Q: The target is the haemophore haem-binding domain-containing protein from Mycobacteriaceae: MGSAFAGALAAAMLCGSAGTAAAAPAGCTAADLARVSASVATDTETYLTAHSDVNEFFTSLKTMPAEQVQSSVESYMDSHPQVHDDLKKIRQPRNDLQKRCNWSSDELPD

The starting nanobody, numbered sequentially along its chain, is: EVQLVESGGGVVQPGGSLRLSCVASRIFSIFDPMAWYRQTPGNQRDWLATIVFDGSTYYADSVKGRFTVSRDNAKNTVYLQMNSLRPEDTALYYCRDGFDKYWGQGTLVTVSS

A: All the structures and binding effects here are computed rather than measured, so they may be mistaken.

Q: With S29->R, S56->H, Y58->N and F99->R, would the binder hold the target more firmly?

A: No, far less firmly, according to the prediction, which finds no reliable pose. Binder F99 in CDR3 originally lies against target M77, H84, L87, K88 and R91. Arginine plausibly suits that greasy, positively edged patch poorly, but any of the four edits could contribute.

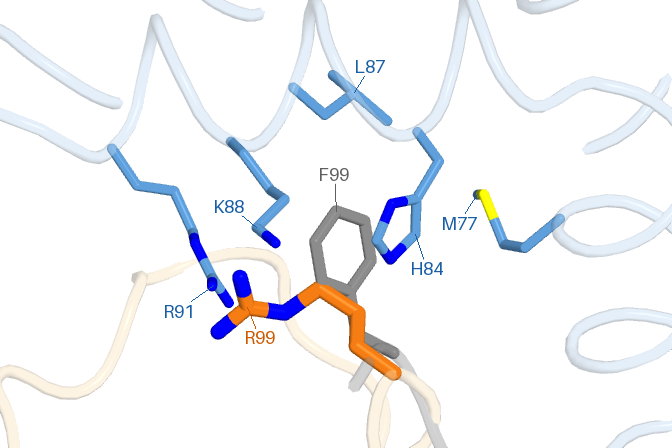
F99->R overlaid on the earlier pose, with the old side chain gray, the new one orange, and target M77, H84, L87, K88 and R91 blue. These views use one predicted model apiece and draw its polar contacts as dashes; the description keeps to bonds found in a majority of the models.

Q: If we make T50->P in CDR2, do we lose affinity?

A: Yes, predicted affinity falls. Threonine's hydrogen bond to target Q70 gives way to packing against target A66 and V69. The binder shifts, and its F53 leaves target F58. Proline may also strain the local backbone.

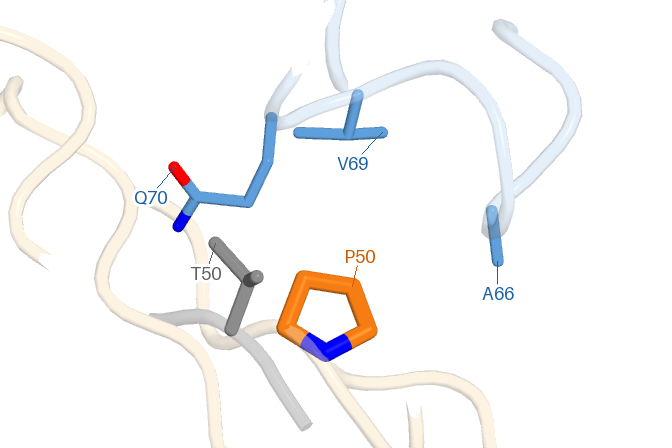
T50->P beside target A66, V69 and Q70.

Q: Would a variant with F31->L, F53->W, D54->K and G98->Q be a stronger or weaker candidate?

A: Much weaker, it seems, with no dependable pose predicted. Binder F31 and F53 start against target T44 and F58, respectively, and D54->K puts a positive charge near target K62. Crowding or repulsion is possible, but the effects cannot be separated.

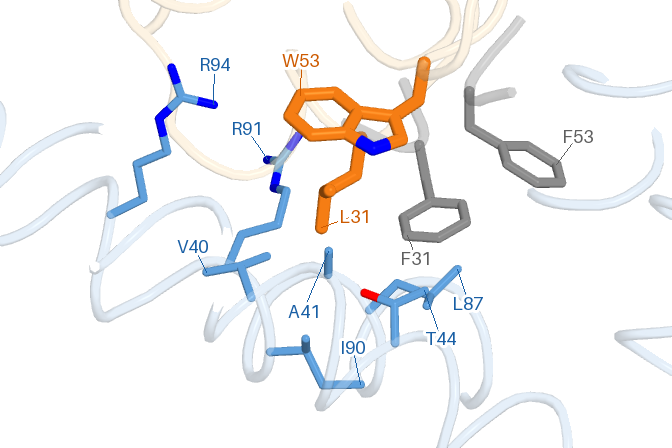
F53->W and F31->L overlaid on the earlier pose, with target residues including T44, L87 and R91.

Q: Would A35->V in CDR1 give a firmer hold?

A: No, a far looser one is predicted. The alanine rests against target Q70, and with valine the binder has no convincing placement. That suggests too little room for a branched side chain.

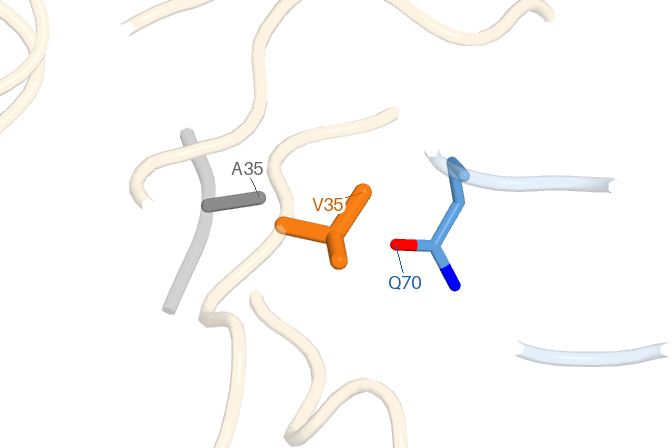
A35->V beside target Q70.

Q: Do we lose affinity with P33->H, A35->I, D54->E and D100->F?

A: Yes, computed affinity drops sharply, and the pose is uncertain. Binder P33 and A35, which touch target V73 and Q70, both grow larger. Isoleucine may repeat valine's difficulty at 35, though this variant doesn't isolate it.

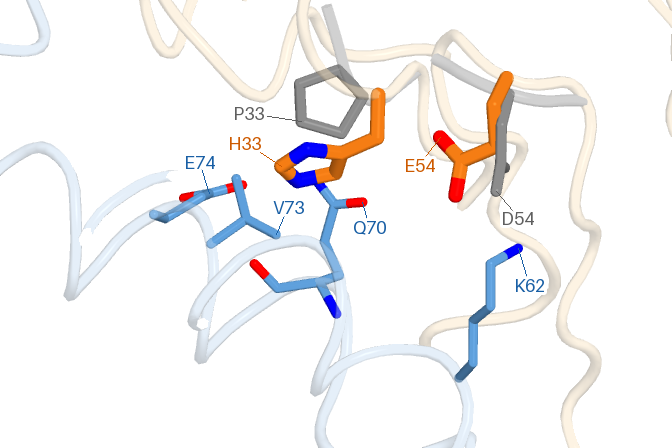
D54->E and P33->H overlaid on the earlier pose, with target K62, Q70, V73 and E74.

Q: Is D100->G in CDR3 a stronger or weaker candidate?

A: Much weaker in the prediction, with no settled pose. The aspartate only grazes target H84 and K88, so its contacts don't explain the drop. Glycine might make the loop too flexible.

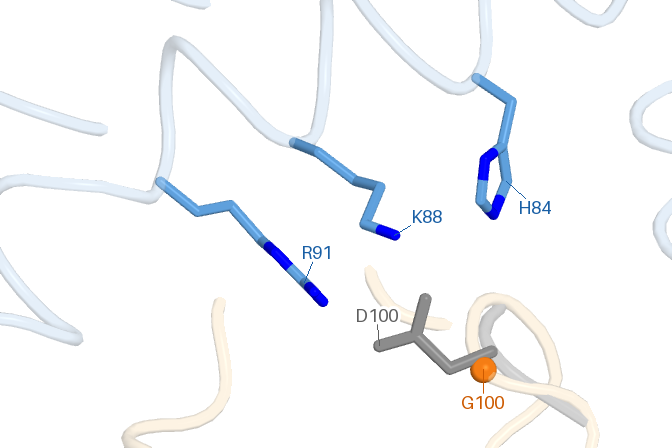
D100->G overlaid on the earlier pose, near target H84, K88 and R91.

Q: Would R26->Y, F31->Y, G98->N and K101->Y together tighten the hold?

A: No, the modelled hold is far weaker, and no trustworthy pose emerges. Binder K101 gives up the charge that pairs with target D78, while position 98 gains a side chain near target Q70 and E74. Either could matter, as could the CDR1 tyrosines.

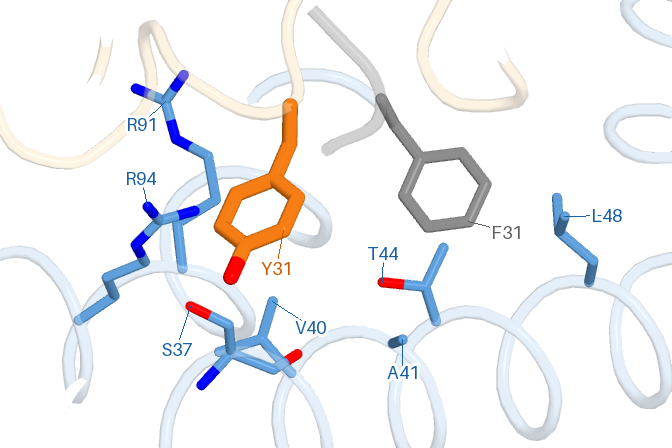
F31->Y overlaid on the earlier pose, with target residues including T44, L48 and R91.

Q: If we make P33->I in CDR1, do we lose affinity?

A: No, predicted affinity is kept. Isoleucine sits against target V73 as proline does, so either nonpolar side chain seems to serve. Without a gain, the edit isn't carried forward.

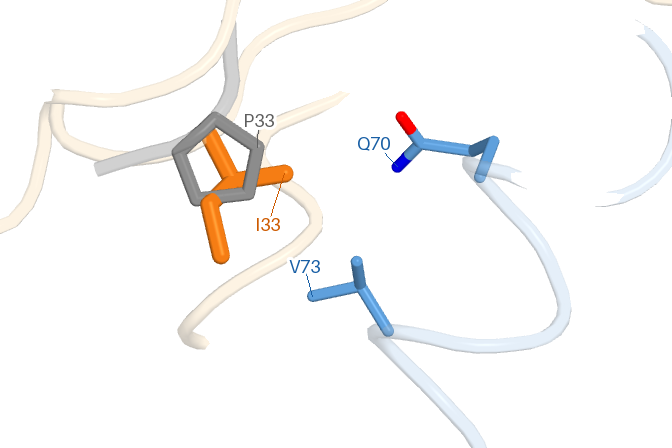
P33->I beside target Q70 and V73.

Q: Would D100->Y make a stronger or weaker candidate?

A: Weaker, the prediction suggests. Tyrosine replaces a marginal contact with hydrogen bonds to target R91 and N95, and binder F31 gains packing on target L48 and F58. Those gains don't explain the result. Since glycine also fares poorly here, aspartate may support the loop's shape or complement the nearby positive charges.

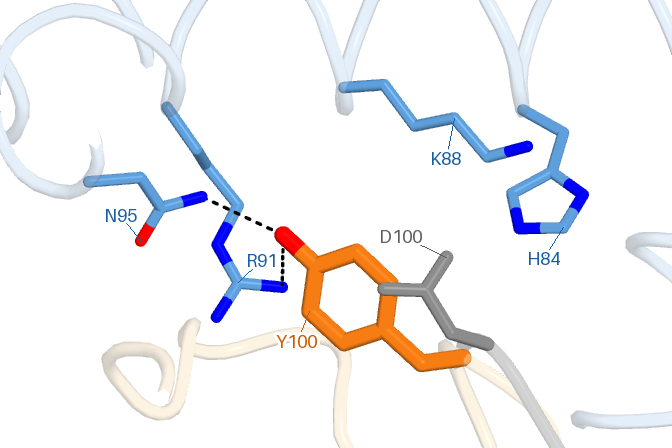
D100->Y with target H84, K88, R91 and N95.

Q: With D32->K in CDR1, would the binder hold on more firmly?

A: No, less firmly, as modelled, and its placement becomes unclear. The aspartate forms a salt bridge with target R91, so lysine probably turns attraction into repulsion.

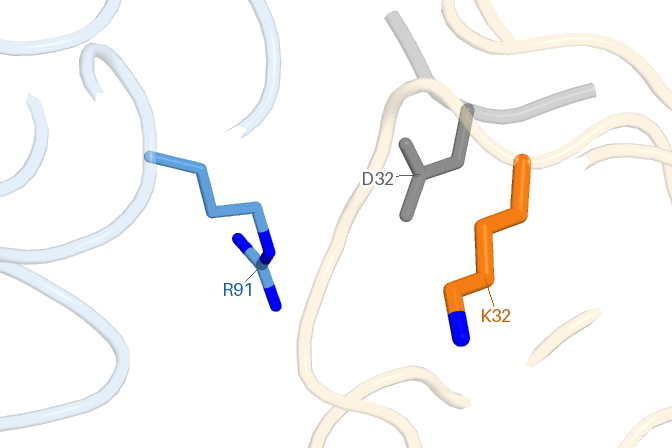
D32->K beside target R91.

Q: Does S29->E cost affinity?

A: No, expected affinity stays about level. Like serine, glutamate rests against target R91, with no salt bridge. The pose shifts: binder F31 gains contact with target F58 while binder F53 loses it, and binder T50 loses its bond to target Q70. The changes may offset each other, and the edit isn't kept.

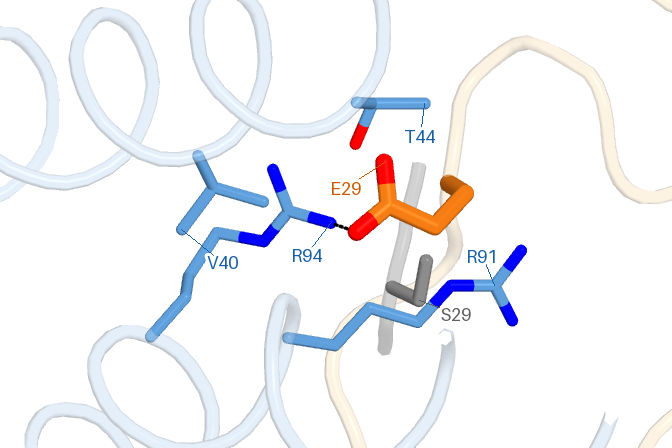
S29->E with target V40, T44, R91 and R94.

Q: Is the G98->F variant stronger or weaker?

A: Far weaker, by prediction, with no credible pose. This CDR3 glycine just brushes target Q70 and E74. A ring may not fit there, or the loop may need glycine's backbone freedom.

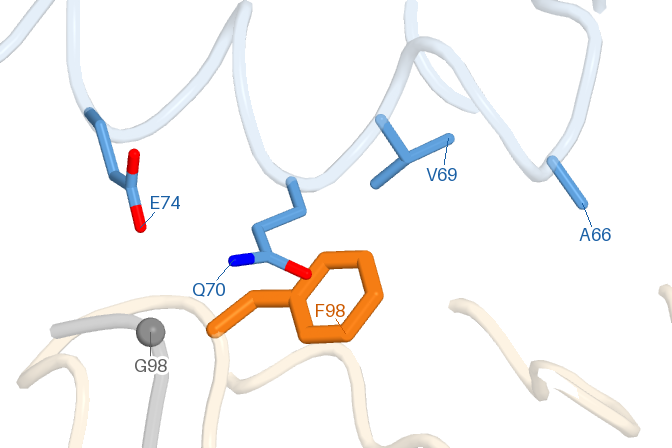
G98->F with target A66, V69, Q70 and E74.

Q: Would Y58->R in CDR2 hold the target more firmly?

A: Yes, a firmer hold is predicted, and this replaces the starting design as the running best. Tyrosine lies against target L61, A66 and V69. Arginine keeps the A66 contact and hydrogen-bonds to the backbone of target L61, K62 and M64, where a helix runs into a loop. Exposed carbonyl oxygens there probably suit its positive tip. The binder also shifts, bringing its P33 against target L61 and V69.

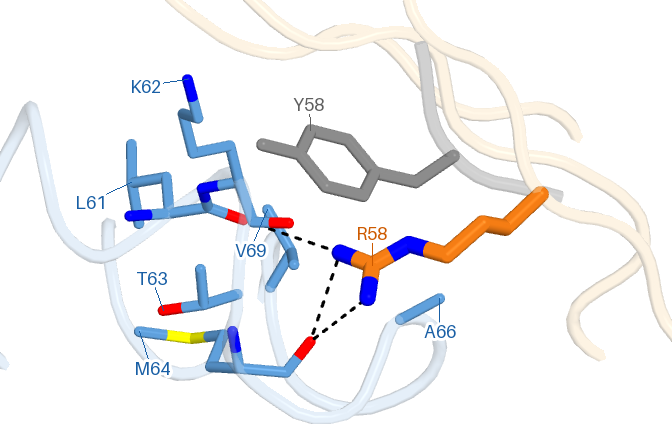
Y58->R with target residues including L61, K62, M64 and A66.

Q: If we add F53->D to that design, do we lose affinity?

A: Yes, predicted affinity falls steeply. In the running best, this CDR2 ring leans on target T59, whereas aspartate makes no lasting contact. The pose moves, and binder P33 loses target L61 and V69, suggesting that the ring helps seat the binder.

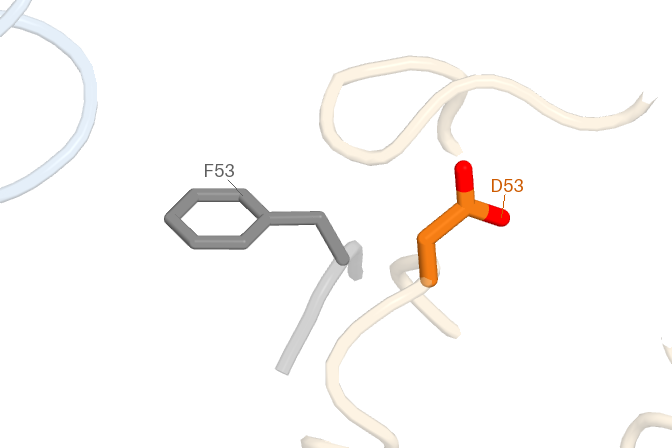
F53->D with the old binder overlaid on the new pose and no target residue close enough to draw.

Q: Would I27->S in CDR1 be stronger or weaker?

A: Neither; the prediction is about equivalent, so isoleucine stays. Serine retains the contact with target R94 and the backbone hydrogen bond to target N95. It loses packing on target Q98, which bonds to binder N76 instead. Bulk seems dispensable here.

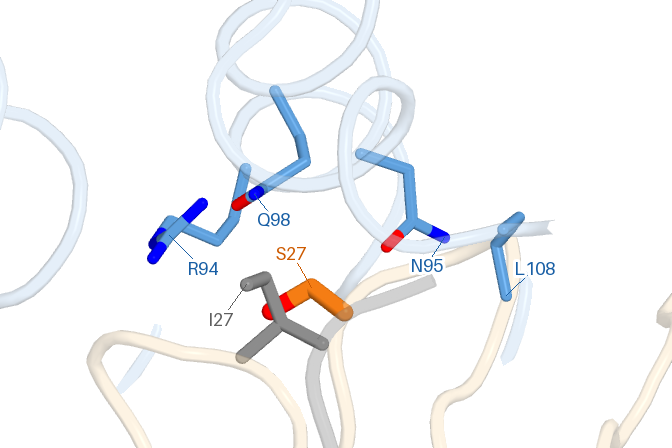
I27->S with target R94, N95, Q98 and L108.

Q: Would F31->L, as a single edit, give a firmer hold?

A: Yes, the computed hold is firmer, and the edit joins Y58->R in the running best. Phenylalanine touches target T44 and F58, while leucine touches target L48 and F58. Its smaller, flexible side chain may fit this hydrophobic patch better, a benefit not apparent in the earlier four-edit variant.

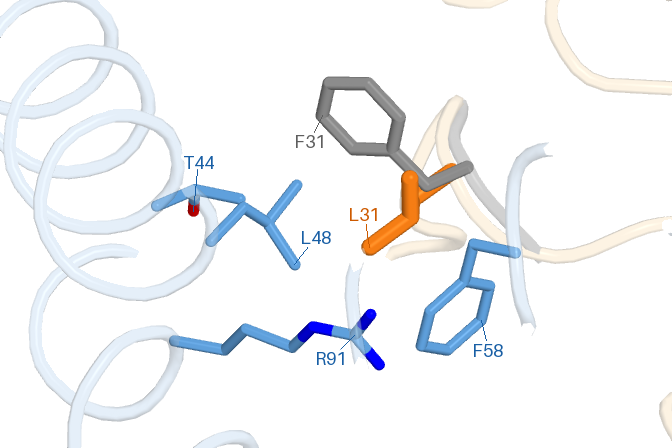
F31->L with target T44, L48, F58 and R91.

Q: If we make R26->K, T50->L, S56->N and F99->Q, do we lose affinity?

A: Yes, a large loss is predicted. Glutamine at 99 keeps only target M77, giving up target H84, L87, K88 and R91. Binder S29 and D32 also lose their bonds to target R91. Removing the ring is a likely cause, although it isn't isolated.

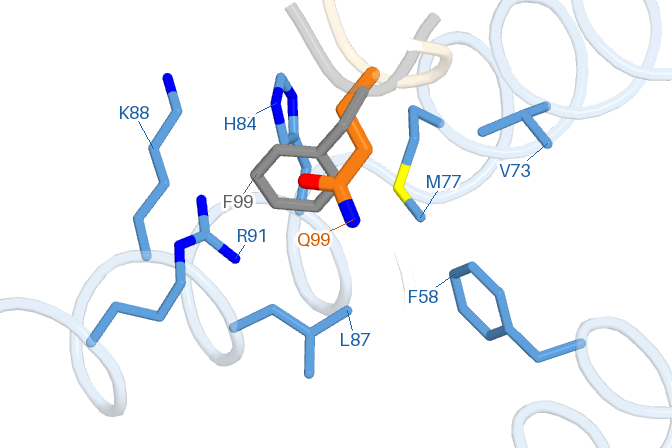
F99->Q with target residues including M77, H84, L87 and R91.

Q: Would T50->L, V52->I, D97->E and K101->G make a stronger or weaker candidate?

A: Stronger, the prediction indicates, and all four are kept. Binder L50 trades threonine's hydrogen bond to the target A66 backbone for packing there, still touching target V69. Binder I52 rests against target L61 and K62, which valine hardly reaches. Binder E97 stays marginal near target Q70, and G101 gives up the salt bridge to target D78.

Fuller CDR2 packing may outweigh both that loss and the broken bridge between binder D32 and target R91, but no single edit can take the credit.

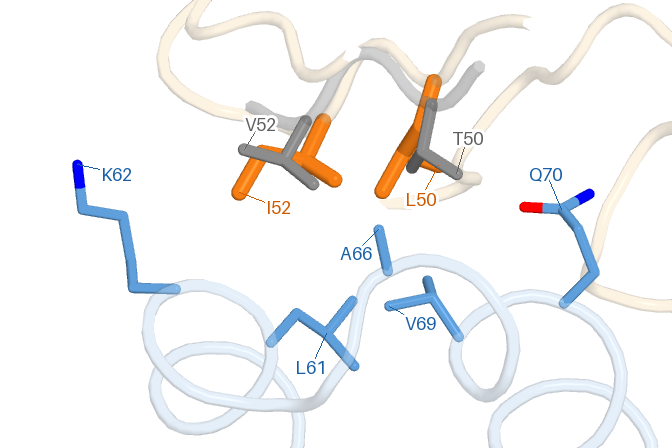
T50->L and V52->I with target L61, K62, A66, V69 and Q70.

Q: Which design is best overall?

A: The one carrying F31->L, T50->L, V52->I, Y58->R, D97->E and K101->G, predicted to bind far better than the start: EVQLVESGGGVVQPGGSLRLSCVASRIFSILDPMAWYRQTPGNQRDWLALIIFDGSTRYADSVKGRFTVSRDNAKNTVYLQMNSLRPEDTALYYCREGFDGYWGQGTLVTVSS

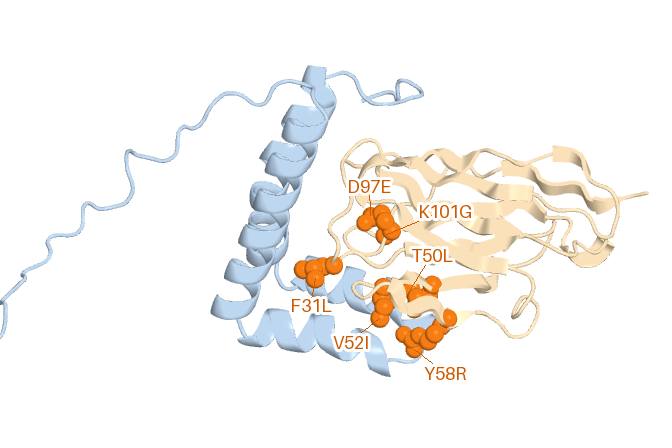
The final complex, with the target pale blue, the binder pale orange and the changed side chains as orange spheres.

Q: What does this target want from a binder?

A: The predictions favor well-fitted hydrophobic side chains against its helices. In the final design, binder L31 meets target T44, L48, F58 and L87, and the ring of binder F99 meets target F58, V73, M77 and L87. In CDR2, they favor a ring at 53 against target T59 and K62, and arginine at 58 bonding to the target backbone. Binder L50 and I52 add aliphatic packing, though their support comes from a combined variant.

They also favor keeping binder A35 and G98 small and retaining aspartate at 100. They disfavor proline at 50, aspartate at 53, lysine at 32 near target R91 and, less certainly, polar replacements at 99.